# Exploring a minibinder for a Rhodoferax BRCT domain-containing protein

The target is a BRCT domain-containing protein from Rhodoferax.

Target sequence: MLSPKLLRILRSKSPFTEDQISQLTENDGWNWVYTNLSPRKQKQSGSEICFTGFGINDKAELSLKAAEAGLHVVGSVTKGLVFLCVGENPGYSKIAKAQDQNVQLLDAPQFLNLIETGELP

Starting binder: SEEYSEEYQYELIRFLHQLAEMIENKDPELAQEIRDEIEVLMHSPYSNAEMNEILDDFEDEMGEKGFGDEWLIVLLRQ

The two are predicted to dock like this:
Amino acid sequence: MLSPKLLRILRSKSPFTEDQISQLTENDGWNWVYTNLSPRKQKQSGSEICFTGFGINDKAELSLKAAEAGLHVVGSVTKGLVFLCVGENPGYSKIAKAQDQNVQLLDAPQFLNLIETGELP
Amino acid sequence: SEEYSEEYQYELIRFLHQLAEMIENKDPELAQEIRDEIEVLMHSPYSNAEMNEILDDFEDEMGEKGFGDEWLIVLLRQ
């Protein structure tokens, strides 16, 4: 039996019928999600964004929104990082590195406005 | 931040366990570092803010070691 989160994603995003979903393993289902819906497919065409200072649920939600908007979500302050989105309890080292590289800092409301309007601050 | 959440602690431990499994064959030393952190979490209730810092630290290290994709797969699975 597939996990509730995987079921919701497959039902909303995949071309699988209910019958096909019922025959997937957890691993096969997550492999499909990774292969077909992964932010990895966005990696080469989108501006890089990193999220710091968020809890797991907020980080997951914001990362998904960024990927759906065509941004390339990265886990560190890379040489090519365009945006660092800063939450309530950020890591000091990520902020310091971003400032050293003149990376544009956003808060969550600014990020949400960016993906809604397409306008850079 | 202002308080400890047993629910968040459980969620973080589950997330870290999945993360260690995802990369174990690629970087067993990093997988062990993650498992060591799980042991610390199981014996000490960190505040929500401290748990956010742990999450950030591993995200940073995963990205530095080239495991950004693995991080996102596990994160999106939550």

All structures and outcomes here are computed predictions, and none has been checked by experiment.

## Phenylalanine 15 to leucine, leucine 55 to lysine

Q: Binder Phe15 and Leu55 both rest against target Ile56, and Leu55 also meets target Lys59. What happens when they become leucine and lysine, respectively?

A: The mutant greatly underperforms the starting binder in silico, with no reliable binding arrangement. It may lose nonpolar cover for target Ile56 while bringing a positive charge near Lys59. The starting binder remains the working design, which changes only when a mutant outperforms it.

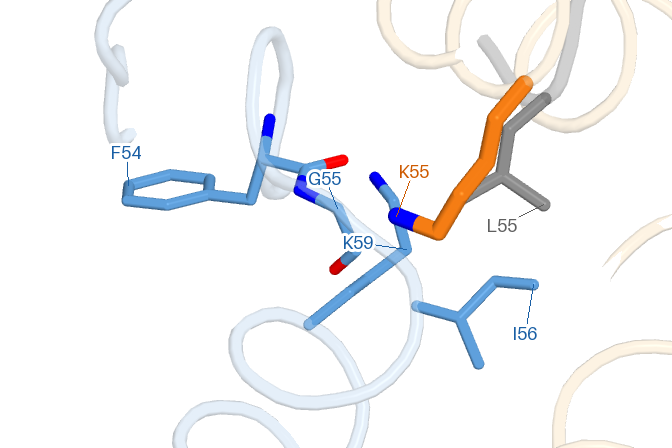
Leucine 55 (gray) to lysine (orange), overlaid on the earlier pose near target Ile56 and Lys59 (blue). Each close-up shows one of several predicted models, with close polar atoms joined by dashes; only those that persist from model to model count as bonds in the text.

## Aspartate 56 to tryptophan, glutamate 59 to serine

Q: Binder Asp56 hydrogen-bonds to target Thr52 and the Gly91 backbone and pairs with Lys59, while binder Glu59 forms salt bridges with target Lys59 and Lys94. Can tryptophan and serine replace them?

A: Predicted binding diminishes sharply, and the placement becomes uncertain. Removing both acids probably leaves the target lysines without partners, though tryptophan's bulk could also matter.

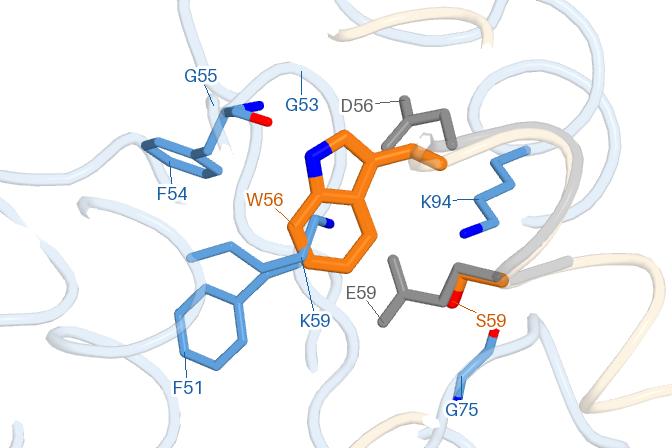
Aspartate 56 to tryptophan and glutamate 59 to serine, overlaid on the earlier pose near target Lys59 and Lys94.

## Glutamate 59 to phenylalanine

Q: Besides pairing with the lysines, binder Glu59 lies against target Gly75. How does phenylalanine fare here?

A: It underperforms in silico, and its contacts cannot be trusted. An aromatic ring offers packing surface, but that apparently fails to make up for the lost salt bridges.

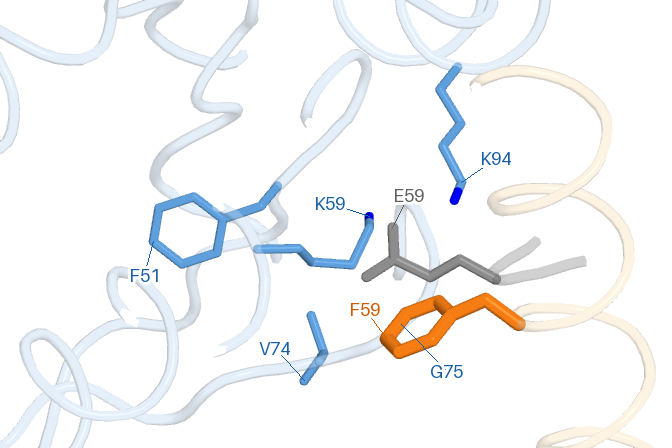
Glutamate 59 to phenylalanine, with target Lys59, Gly75 and Lys94.

## Asparagine 52 to leucine

Q: Binder Asn52 only grazes target Gly53, Phe54, Gly55 and Asn89. What does leucine do in its place?

A: The substitution is predicted to diminish binding, and no clear complex emerges. Such light contacts explain little, although a polar amide may suit the backbone of these loops better than a hydrocarbon.

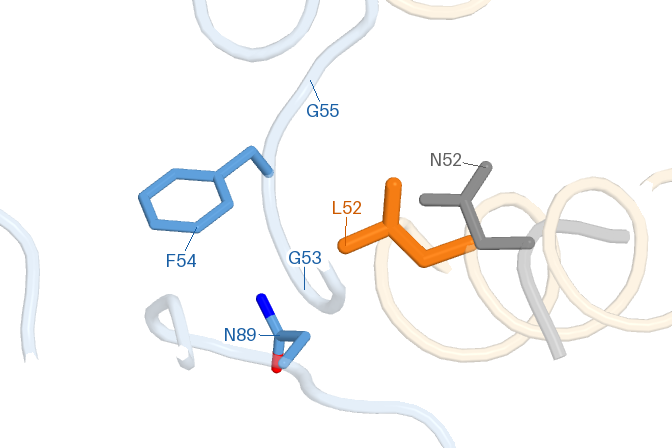
Asparagine 52 to leucine, beside target Gly53, Phe54, Gly55 and Asn89.

## Glutamate 59 to glycine, glutamate 64 to phenylalanine

Q: Binder Glu59 bridges target Lys59 and Lys94, whereas binder Glu64 has no lasting target contact. What follows when they become glycine and phenylalanine?

A: This mutant underperforms by a wide margin in silico and docks uncertainly. Glycine removes the bridging charge and may loosen the binder's third helix. The share owed to phenylalanine cannot be separated.

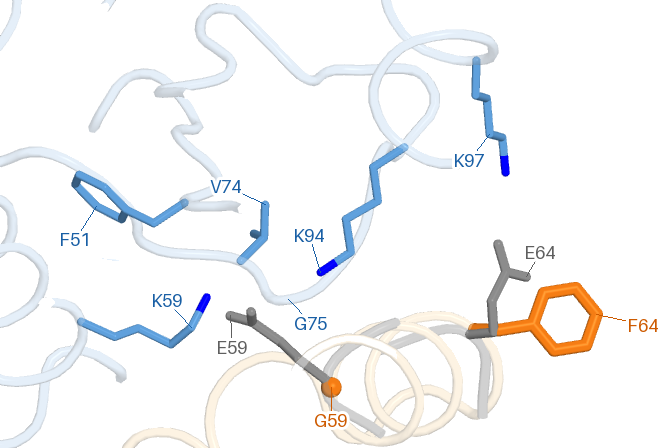
Glutamate 59 to glycine and glutamate 64 to phenylalanine, overlaid on the earlier pose with target Lys59, Lys94 and Lys97.

## Phenylalanine 15 to serine, leucine 55 to arginine

Q: Binder Phe15 and Leu55 share target Ile56 as a packing partner. How do serine and arginine compare?

A: Modelled binding diminishes greatly, leaving no dependable pose. As in the first mutant, the ring is gone and a positive charge would sit near target Lys59, so either substitution could be responsible.

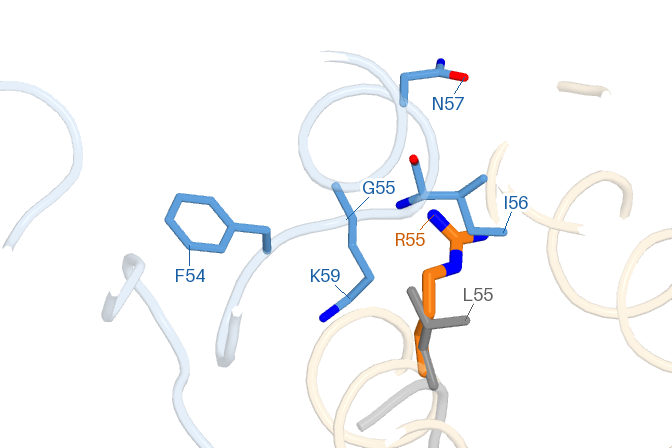
Leucine 55 to arginine, overlaid on the earlier pose near target Ile56 and Lys59.

## Glutamate 59 to phenylalanine, aspartate 69 to asparagine

Q: Binder Glu59 pairs with the target lysines, and Asp69, in a binder loop, pairs with target Arg40. What if phenylalanine and asparagine take these places?

A: The pair underperforms in silico, without a settled placement. Phenylalanine 59 is already unfavorable alone, so this says little about asparagine.

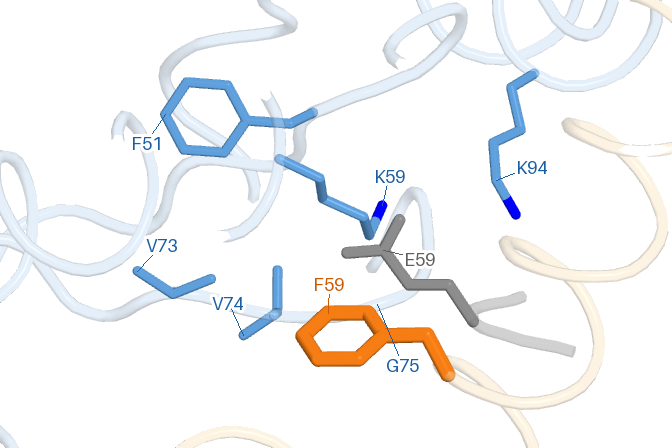
Glutamate 59 to phenylalanine, with target Lys59, Val74 and Lys94.

## Leucine 75 to phenylalanine, glutamine 78 to arginine

Q: Leu75, in the binder's fourth helix, touches target Lys59 and Ala60, and the binder's terminal Gln78 touches target Ile56. What comes of the larger phenylalanine and arginine?

A: Binding is predicted to diminish, and the new contacts are unclear. Crowding or the added positive charge might contribute, but neither is isolated.

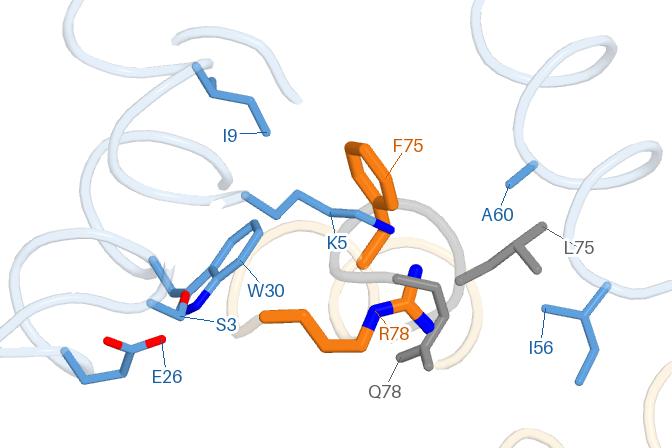
Leucine 75 to phenylalanine and glutamine 78 to arginine, overlaid on the earlier pose with target Trp30, Ile56 and Ala60.

## Aspartate 69 to serine, leucine 76 to alanine

Q: Binder Asp69 forms a salt bridge with target Arg40, and binder Leu76 leans on target Pro39. What comes of the smaller serine and alanine?

A: The mutant outperforms the working design in silico, and both substitutions are kept. The binder shifts: Ser69 hydrogen-bonds to the backbone of target Val73 and nestles against Val73 and Val74, while Ala76 meets target Ala60 and Leu64.

Binder Tyr8 gains a hydrogen bond to the target Phe54 backbone, and binder Arg77 reaches target Leu64. Some packing is lost, including that of binder Leu55 on target Ile56. Smaller side chains may permit a better seating, though neither earns the credit alone.

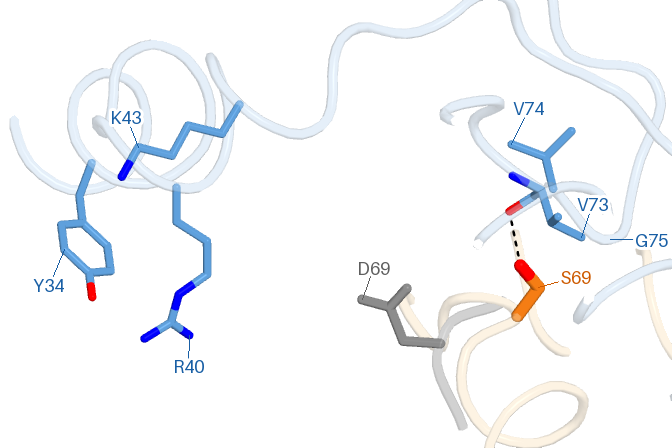
Aspartate 69 to serine, with target Arg40, Val73 and Val74.

## Glutamate 11 to isoleucine, aspartate 56 to glutamine

Q: Binder Glu11 just brushes target Ile56 and Asn57, while binder Asp56 now bonds to target Thr52 and pairs with Lys94. How do isoleucine and glutamine fare?

A: They underperform heavily in silico, with no trustworthy pose. Glutamine can hydrogen-bond but is longer and uncharged, making the lost salt bridge a plausible cause. Isoleucine may contribute too.

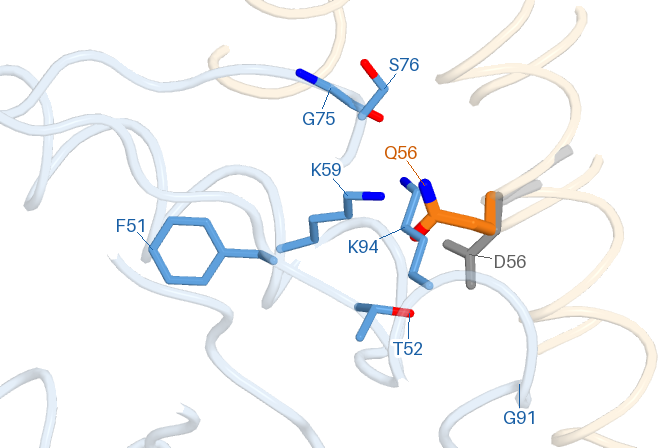
Aspartate 56 to glutamine, overlaid on the earlier pose near target Thr52, Lys59 and Lys94.

## Glutamate 59 to glutamine, serine 69 to lysine

Q: Binder Glu59 still pairs with target Lys59 and Lys94, and binder Ser69 sits against target Val73 and Val74. What do glutamine and lysine do here?

A: Together they greatly diminish predicted binding, and the docking is unresolved. Glutamine keeps glutamate's shape without its charge, and lysine may be too long for serine's niche.

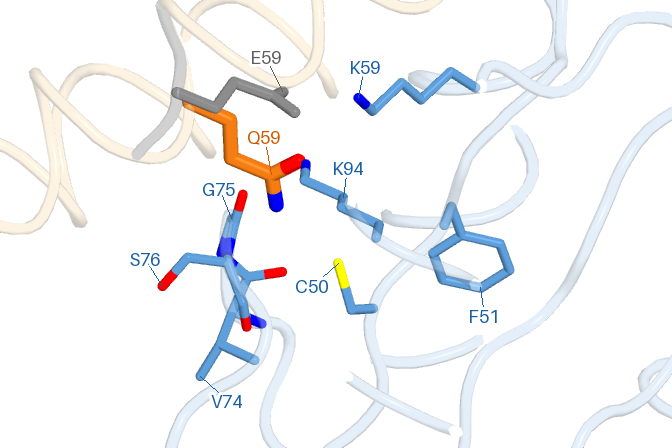
Glutamate 59 to glutamine, overlaid on the earlier pose near target Lys59 and Lys94.

## Methionine 22 to phenylalanine, glycine 63 to aspartate

Q: Neither Met22, in the binder's first helix, nor Gly63, in its third, touches the target consistently. Does changing them to phenylalanine and aspartate matter?

A: The pair is predicted to boost binding greatly, and both join the working design. Asp63 packs against target Ser76 and hydrogen-bonds to it, while Phe22 has no consistent partner at this stage. Binder Asp56 regains its bridge to target Lys59, and binder Leu55 and Leu72 pick up target Ile56. Binder Ala76 and Arg77 release target Ala60 and Leu64, respectively.

The new hydrogen bond may help, as may replacing a flexible glycine within a helix, but phenylalanine could share the credit.

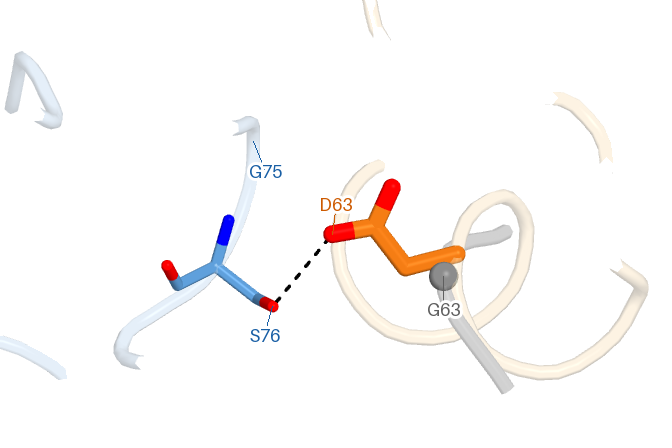
Glycine 63 to aspartate, beside target Gly75 and Ser76.

## Glutamate 53 to isoleucine, glutamate 59 to aspartate

Q: Binder Glu53 hydrogen-bonds to the backbone of target Tyr92 and Ser93 and to the Ser93 side chain, while binder Glu59 bridges the target lysines. Can isoleucine and aspartate stand in?

A: The mutant strongly underperforms in silico and lacks a convincing placement. Isoleucine's side chain cannot make those hydrogen bonds, and aspartate, although still negative, may reach the lysines less easily.

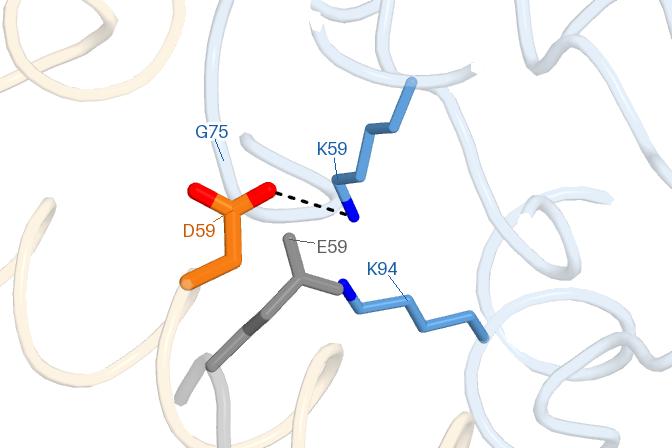
Glutamate 59 to aspartate, with target Lys59, Gly75 and Lys94.

## Asparagine 48 to histidine, aspartate 56 to asparagine

Q: Binder Asn48 rests on target Asn89, and binder Asp56 engages target Thr52, Lys59 and Lys94. What is the effect of histidine and asparagine?

A: Computed binding diminishes steeply, with no reliable contacts to inspect. Asparagine is about the size of aspartate, which points to the lost charge, although histidine's effect is unknown.

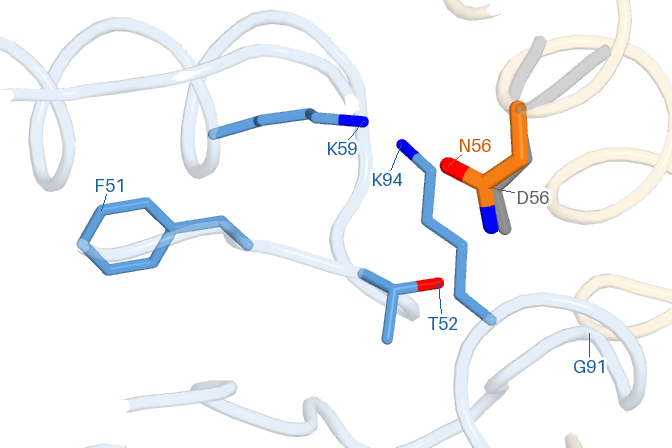
Aspartate 56 to asparagine, overlaid on the earlier pose near target Thr52, Lys59 and Lys94.

## Phenylalanine 15 to lysine, glutamate 53 to leucine

Q: Binder Phe15 covers target Ile56, and binder Glu53 bonds to target Tyr92 and Ser93. What happens with lysine and leucine?

A: In silico the mutant underperforms severely, and its position is ill defined. Both substitutions look mismatched, since one offers a charge to a nonpolar residue and the other offers a hydrocarbon to hydrogen-bond donors.

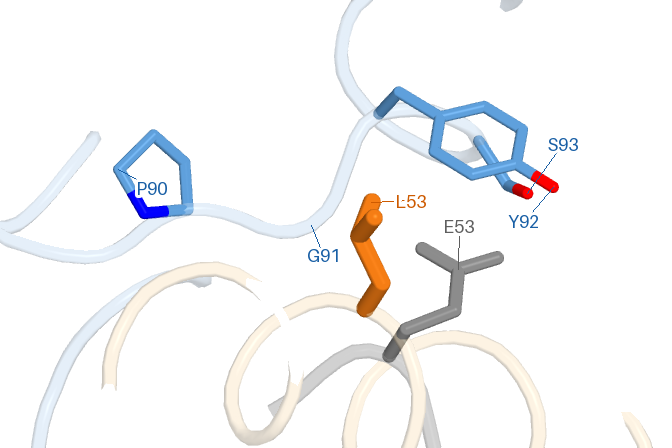
Glutamate 53 to leucine, overlaid on the earlier pose near target Tyr92 and Ser93.

## Asparagine 48 to valine

Q: Binder Asn48 lies against target Asn89. How does nonpolar valine compare?

A: It outperforms asparagine in silico and is kept. Val48 still touches target Asn89, which gains a hydrogen bond from binder Glu3. Binder Tyr8 and Leu12 replace Leu55 and Leu72 against target Ile56, and Tyr8 loses its bond to the target Phe54 backbone. The benefit may come from this readjustment, since valine's own contact does not explain it.

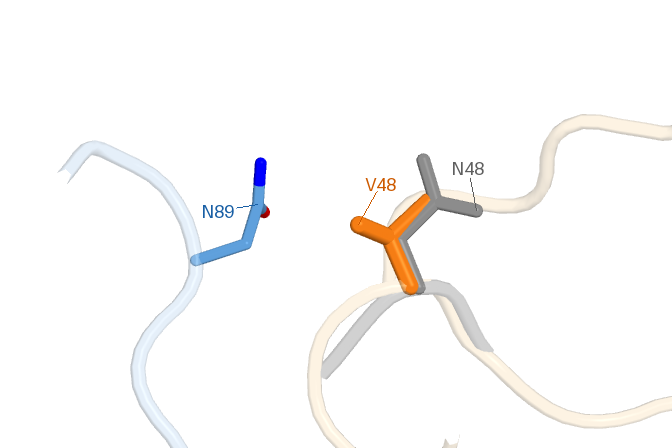
Asparagine 48 to valine beside target Asn89, with the old binder overlaid on the new pose.

## What the target wants from a binder

The best design overall greatly outperforms the start in silico and has a confidently predicted interface. It carries methionine 22 to phenylalanine, asparagine 48 to valine, glycine 63 to aspartate, aspartate 69 to serine and leucine 76 to alanine.

Final binder: SEEYSEEYQYELIRFLHQLAEFIENKDPELAQEIRDEIEVLMHSPYSVAEMNEILDDFEDEMDEKGFGSEWLIVLARQ

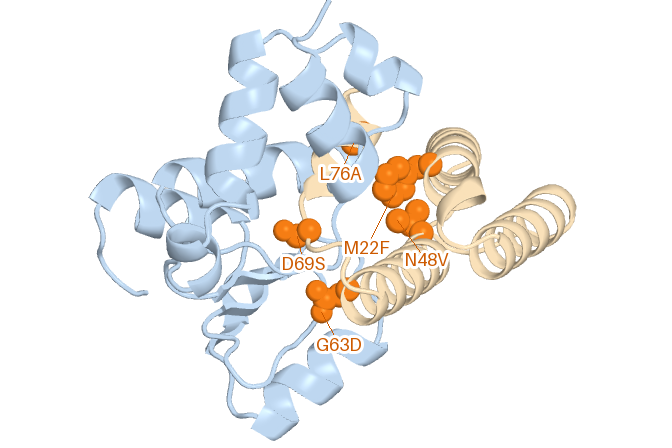
The final complex, with the target pale blue, the binder pale orange and side chains that differ from the start as orange spheres.

The predictions favor an acidic face on the binder's third helix: Asp56 and Glu59 for target Lys59 and Lys94, Glu53 for target Tyr92 and Ser93, and Asp63 for target Ser76. Single substitutions support glutamate at binder position 59, asparagine at 52 and valine at 48, while the other preferences rest on paired changes and modelled contacts.

Around that face, they favor nonpolar packing, with binder Tyr8, Leu12 and Phe15 on target Ile56. In the final complex, binder Phe22 also lies against target Pro15, Phe16 and Thr17, and binder Leu72 and Ile73 meet the target helix around Ala60. The binder's small Ser69 and Ala76 are favored as a pair.

The predictions argue against removing the acids at binder positions 53, 56 and 59, and against giving up Phe15 while placing a positive charge at position 55, close to target Lys59.